Student: How does a small helical protein grip a surface that mixes greasy side chains, charged groups and exposed loop backbone? That is the problem posed by this site on the RTX toxin-activating lysine-acyltransferase from Yersinia.

The target sequence is: MIQGDNKVLLLESSEIQEIMGGVMLLTQRSPLHRAYLVSEWYQQIYPAITLNQFRYYTDEHGNPLAFCNWAFLSKKNMNEILSGERDIRKEDWQSGSNMFFPEMIAPYGHAKMMATDLRRNILSSRKGERVCAIRGQPNKQNSLAKPRVQWFKI

The starting minibinder, our first template, is: DKDKLIVLQRKSAAFYAYTYRKLKENAEKKGEKIKLSPEKIGKIEALLKKFAEGTMTSADYKKLAKLYD

A model of the two together, with the target as the first chain:
């Protein structure tokens, strides 16, 4: 059932189920994401889908290619989550104005396509603002790599 | 449970495991030894074994993260 003035916010149960299934397949192709417990997977993926705070990409045959989601956090919530003090909670996803991308999953090389789509279609009203994600550095010769918070100017 | 890994720690540990494996693979391809002390290698491998076995705690994760500093 589609209600209200914003049909984009009212995904049907079958659409949510299809996206959840496709994202599950994507996480299994990612060394980082396949380590999740099922409950952790659910808590990191499902709330954003219900809030229409995600992008899900498929090829022409419907095969999943990439997924990302985002949260709008209060400064307090962002600090607690990014410091590693606690996990994001259901109530955090719309708690403020600071945009954070908890999950960006592109195991087949679609990260640039995804970033272009986000800048054009999701972030266009936020030019001049900064958003963040946690990203790893590629391993450079004979050095260890460490994930870190990375800020992007829109 | 306060000894349980949180999601960020689990994802980071998976990243550490992946990047360490690539470091080893790159060294083998070049016929070189990893440029880390044997002691540090031993500590990293012991902690990554706990991760692989599902027994890594948050305290173990913090030790691993410091070795990657």
């Amino acid at each position: 059932m589609i209600q209200g003035d914003n049909k984009v916010l009212l995904l049907e149960s079958s659409e949510i189920q299809e996206i959840m299934g496709g994202v599950m397949l994507l996480t299994q192709r990612s060394p980082l994401h396949r380590a999740y417990l099922v409950s952790e997977w659910y808590q990191q993926i499902y709330p954003a889908i219900t809030l229409n705070q995600f992008r899900y990409y498929t090829d022409e045959h419907g095969n999943p290619l990439a997924f990302c989601n985002w949260a709008f956090l209060s400064k307090k919530n962002m600090n607690e989550i990014l410091s590693g003090e606690r996990d994001i909670r259901k109530e955090d996803w719309q708690s403020g104005s600071n945009m954070f991308f908890p999950e960006m999953i592109a195991p087949y090389g679609h990260a640039k396509m995804m970033a272009t789509d986000l800048r054009r279609n999701i972030l266009s009203s936020r030019k001049g603002e900064r958003v963040c994600a946690i990203r790893g550095q590629p391993n450079k010769q004979n050095s260890l790599a460490k994930p870190r918070v990375q800020w992007f100017k829109i | 449970d306060k000894d349980k890994l949180i999601v960020l720690q689990r994802k980071s540990a998976a990243f550490y495991a992946y990047t360490y494996r690539k470091l080893k693979e790159n060294a083998e391809k070049k016929g070189e030894k990893i440029k880390l002390s044997p002691e540090k290698i031993g500590k990293i491998e012991a902690l990554l074994k706990k991760f692989a076995e599902g027994t890594m705690t948050s305290a173990d994760y913090k030790k691993l993260a410091k070795l990657y500093d």

Tutor: It has to cover nonpolar patches while giving buried polar groups a partner. Every structure and every change in binding here comes from computation, not experiment.

Student: Round one changes the binder from K to E at position 4, F to M at 15 and K to Q at 33. What happens?

Tutor: It ranks far lower, with no reliable pose. Binder K4 and K33 have no stable contacts, whereas F15 lies against target L32, G136 and A145 to P147. Losing that broad ring is the likeliest cause, though it isn't tested alone.

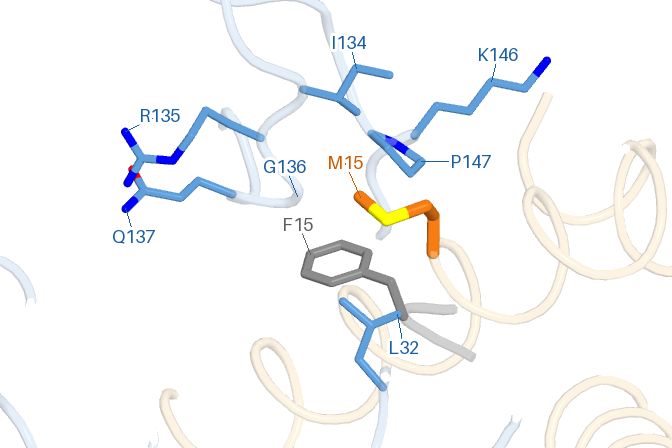
F to M at position 15 near target L32, G136 and P147, with the old side chain gray, the new one orange and target residues blue. Only one of the repeated predictions is pictured each time, with dashes for its possible hydrogen bonds; the text goes by what most predictions agree on, which may be fewer bonds.

Student: What about L to I at position 8, R to Q at 10 and Y to F at 68?

Tutor: The modelled interface deteriorates sharply, and the binder's placement becomes uncertain. In the template, L8 meets target I134, Y68 meets target L144, and R10 forms a salt bridge with target E40. Neutral glutamine cannot replace that charge pairing, which may matter.

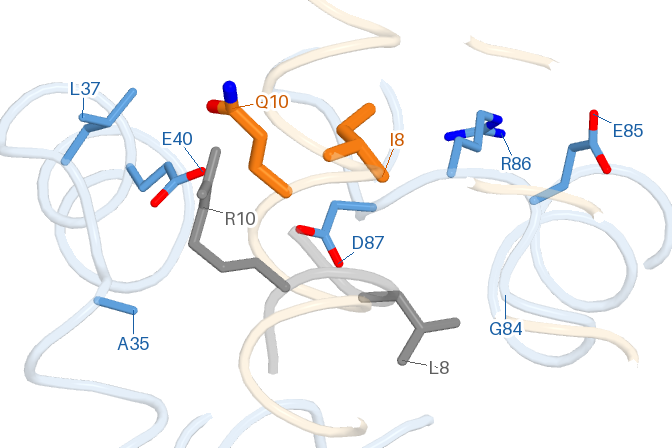
R to Q at position 10 and L to I at 8, with target A35, L37, E40 and D87.

Student: And K to Y at position 11, Y to L at 16 and T to I at 19?

Tutor: A much poorer predicted binder, without a dependable pose. Binder K11 pairs with target E103 and hydrogen-bonds to Y36 and the P102 backbone, a set of partners tyrosine probably suits badly. Binder Y16, on target K146 and P147, and T19, on A145, also change, so blame stays uncertain.

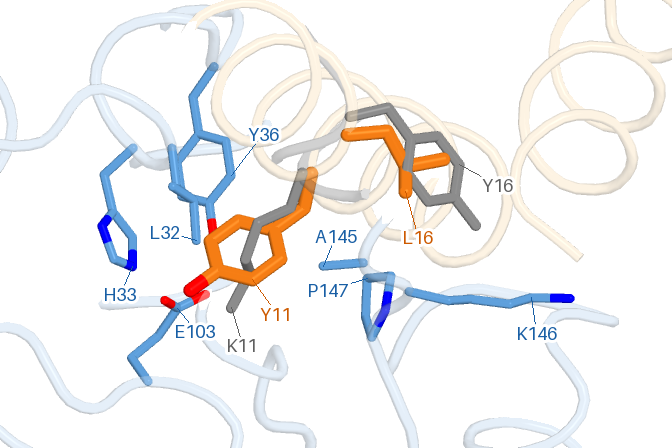
K to Y at position 11 and Y to L at 16, laid onto the template's pose, near target Y36, E103 and P147.

Student: Suppose we try S to P at position 12 and K to E at 35?

Tutor: That ranks far lower, and no trustworthy pose emerges. The original residues only graze target P147 and N142 respectively, so contacts explain little. Proline lacks a backbone NH and could disrupt the first helix, which supplies most of the interface.

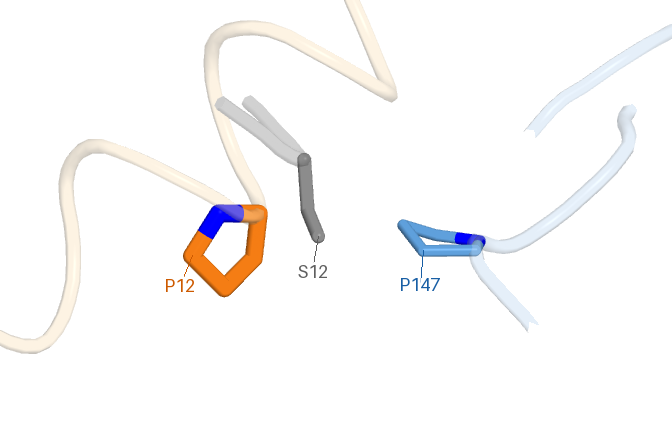
S to P at position 12, beside target P147.

Student: Next comes K to R at position 22 with A to S at 65.

Tutor: The modelled interface improves. Binder A65, in the third helix, only brushes target K146, but serine hydrogen-bonds to it through both side chain and backbone. Binder R22 just reaches target Q141, where lysine had no lasting contact, and Y18 gains target P138. The new bonds plausibly help, and both substitutions enter the template.

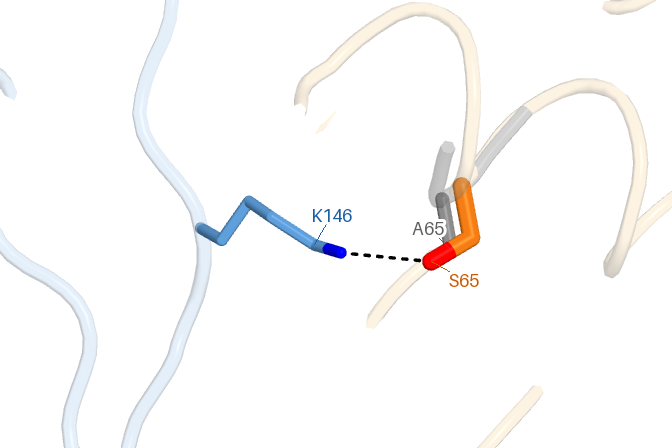
A to S at position 65, beside target K146.

Student: How about I to T at position 6, V to A at 7 and S to K at 58?

Tutor: This is a better predicted binder, and all three carry forward. Binder T6 keeps isoleucine's contacts with target G84, R86 and D87, a polar loop that may suit it. The smaller A7 stops packing against target D87 but retains its backbone hydrogen bond there. Binder K58 adds a bond to the target's G84 backbone, and L8 moves from target I134 to F100. The credit can't be divided.

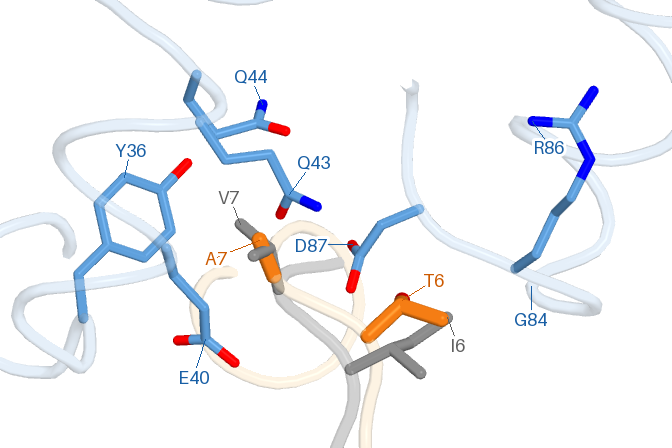
V to A at position 7 and I to T at 6, with target Y36, E40, Q44, R86 and D87.

Student: What do A to E at position 14 and L to K at 23 do?

Tutor: The design ranks much lower. Binder E14 keeps alanine's contact with target L32 and adds R34, but puts a charge beside a greasy side chain. Binder L23 covers target N142 to L144, while lysine holds only L144. Either could be costly.

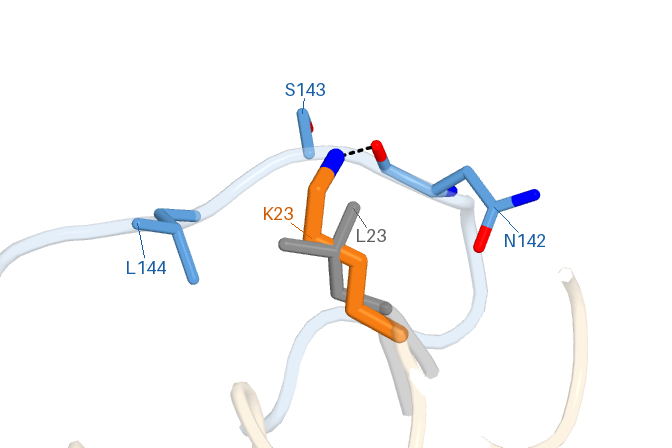
L to K at position 23, with target N142, S143 and L144.

Student: Then K to L at position 11, Y to L at 20 and F to R at 51?

Tutor: The modelled interface deteriorates severely, leaving no credible pose. Binder Y20 and F51 hardly reach the target, though they may support the fold. Leucine at 11 cannot make lysine's salt bridge or hydrogen bonds, again suggesting a need for a positive tip.

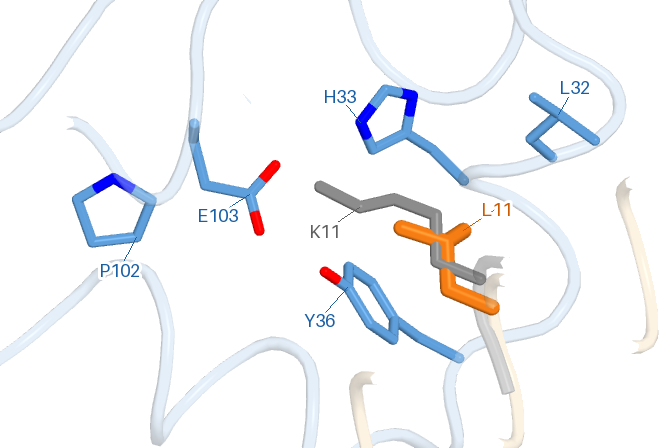
K to L at position 11, among target L32, H33, Y36, P102 and E103.

Student: And K to R at position 11 with T to V at 19?

Tutor: It ranks higher, and both join the template. Arginine preserves lysine's links to target Y36, P102 and E103. Threonine at 19 scarcely meets target A145, but valine, similar in shape and nonpolar, nestles against P138 and L144. Binder Y18 and R22 also engage target N139. A closer fit to that loop may explain the gain, though neither substitution is isolated.

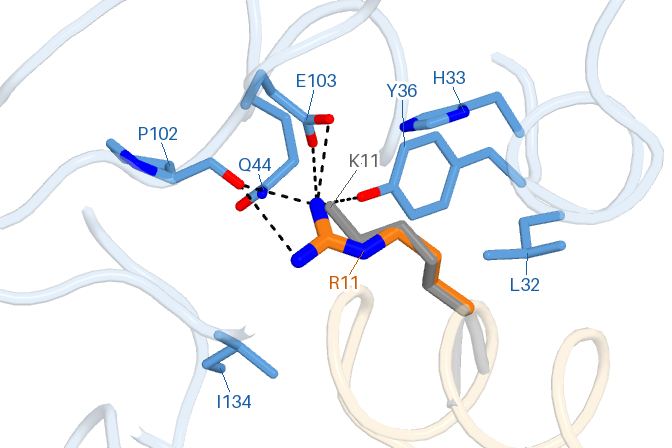
K to R at position 11, among target L32, H33, Y36, P102 and E103.

Student: What follows from Y to I at position 16 and R to V at 22?

Tutor: A poorer predicted binder. Isoleucine keeps target K146 but loses P147, and rings often sit well against proline. Valine gives up binder R22's hydrogen bond to the target's P138 backbone and its contact with N139. Both loosen the modelled hold on this loop.

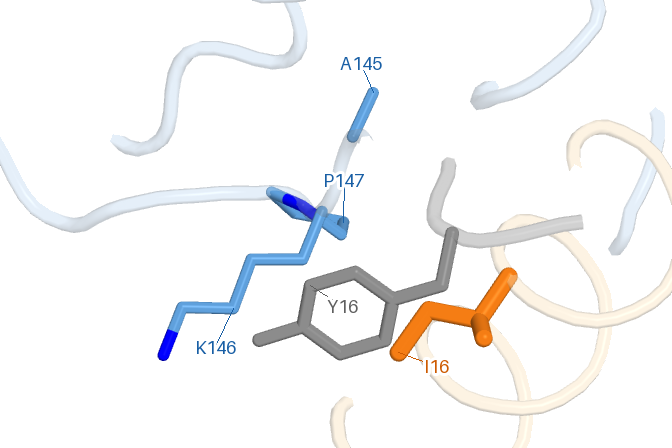
Y to I at position 16, with target A145, K146 and P147.

Student: What if Y to I at position 16 comes with R to F at 10 and R to H at 22?

Tutor: The ranking falls a long way. Binder I16 again misses target P147, and H22 makes no lasting contact. Binder R10 spans target A35 to L37 and pairs with E40, while phenylalanine retains only A35. That loss may account for the steeper drop.

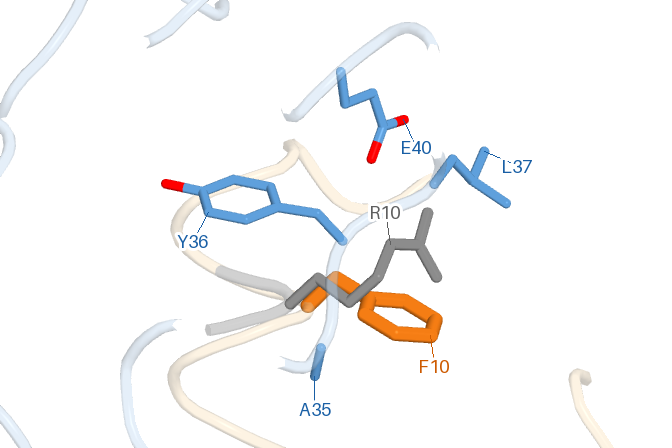
R to F at position 10, with target A35, Y36, L37 and E40.

Student: How do Y to Q at position 20 and L to R at 36 fare?

Tutor: The modelled interface deteriorates greatly, and the pose shifts. Neither residue at 20 holds the target, so any effect there is probably indirect. Binder L36, in a loop, rests on target L144, and arginine all but loses that nonpolar contact.

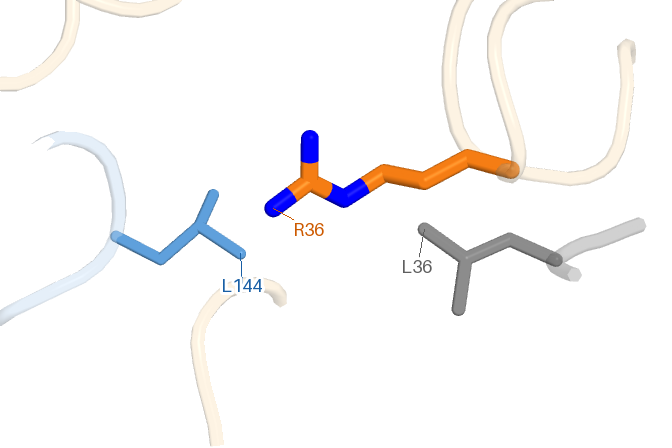
L to R at position 36, beside target L144.

Student: And L to M at position 36, K to E at 40 and I to M at 44?

Tutor: This ranks lower, also with a shifted pose. Binder L36's contact with target L144 disappears, as do the faint ones from K40 and I44 in the second helix. Methionine is nonpolar too, so leucine's shape may matter.

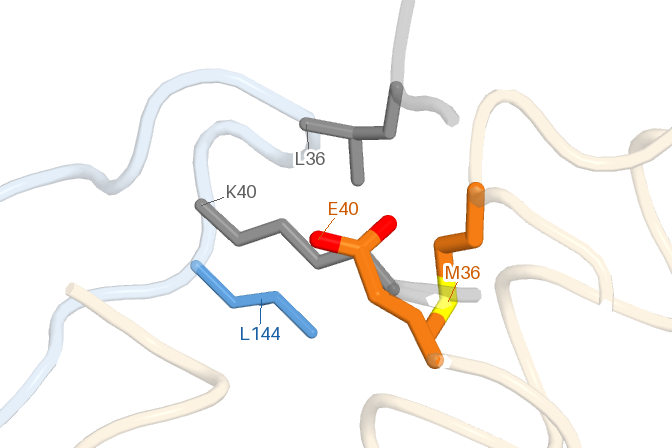
L to M at position 36 and K to E at 40, near target L144.

Student: What about A to M at position 14 and F to L at 15?

Tutor: It is a far poorer predicted binder, with no convincing pose. Binder F15 now touches target L32 and both flanks of the loop from G136 to P147. Leucine may underfill that space, while methionine may crowd target L32, where A14 sits.

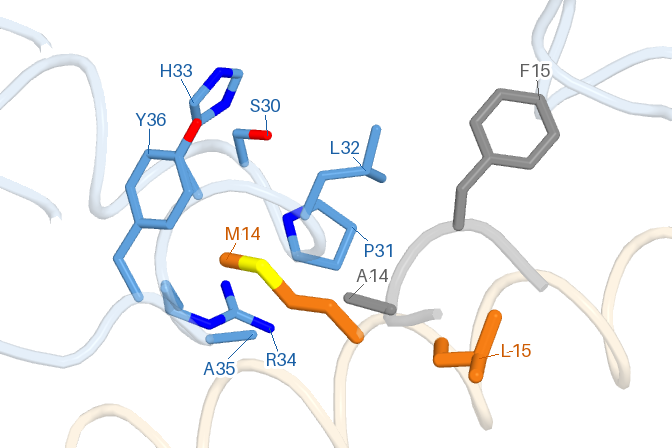
F to L at position 15 and A to M at 14, laid onto the template's pose, near target P31, L32 and H33.

Student: Take A to V at position 7 and S to N at 12.

Tutor: The modelled interface deteriorates. Valine adds packing on target Q43 and D87, and asparagine presses more firmly than serine on P147, yet binder Y18 and R22 lose target N139. The extra bulk may nudge the helix, so more local contact needn't help.

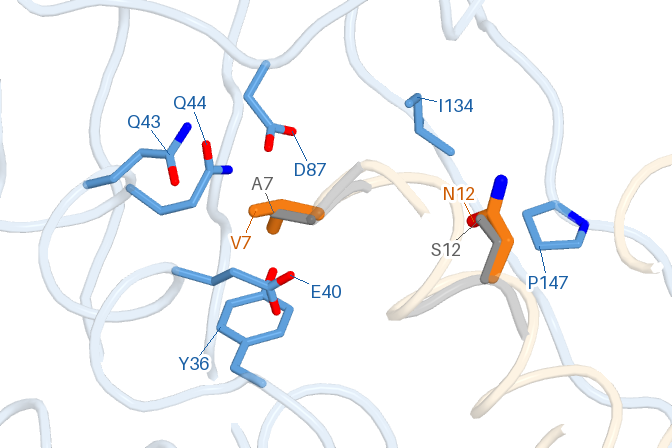
A to V at position 7 and S to N at 12, with target Y36, Q43, Q44, D87 and P147.

Student: And R to T at position 11 with A to V at 14?

Tutor: That ranks far lower. Threonine touches target A35 and Y36 but loses arginine's hydrogen bonds and the salt bridge to E103. Valine at 14 trades target L32 for A35. Both plausibly weaken the first helix's grip.

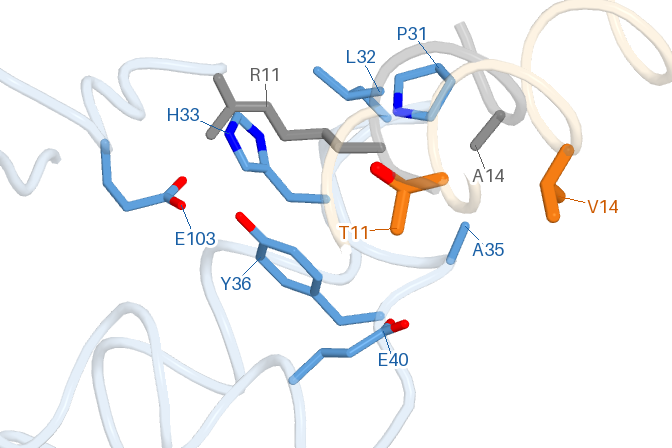
R to T at position 11 and A to V at 14, with target L32, A35, Y36 and E103.

Student: Which design comes out best overall?

Tutor: The template from round nine, a far better predicted binder than the start, with a confidently modelled interface.

Its sequence is: DKDKLTALQRRSAAFYAYVYRRLKENAEKKGEKIKLSPEKIGKIEALLKKFAEGTMTKADYKKLSKLYD

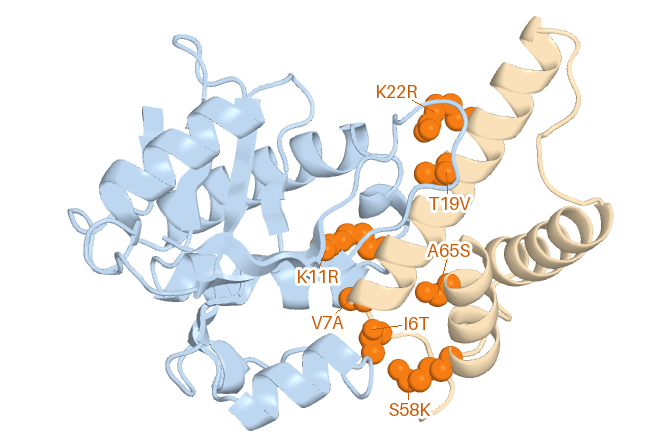
The final complex, with the target pale blue, the binder pale orange and side chains that differ from the start as orange spheres.

Student: So what does this target want?

Tutor: The predictions favor a first helix with long, positive side chains at 10 and 11, facing target E40 and E103, small residues at 7 and 14, and aromatic rings at 15 and 16 against target P147. Binder V19, L23 and L36 give nonpolar cover to target L144. Around these, binder Y18 and R22 hydrogen-bond to the target's loop at N139 and P138, S65 to K146, and K58 to the G84 backbone.

Since substitutions come in groups, each preference is an inference. The predictions argue against removing the charge at 10 or 11, enlarging 14, replacing the rings at 15 and 16, putting charge at 23 or 36, or placing proline inside the first helix.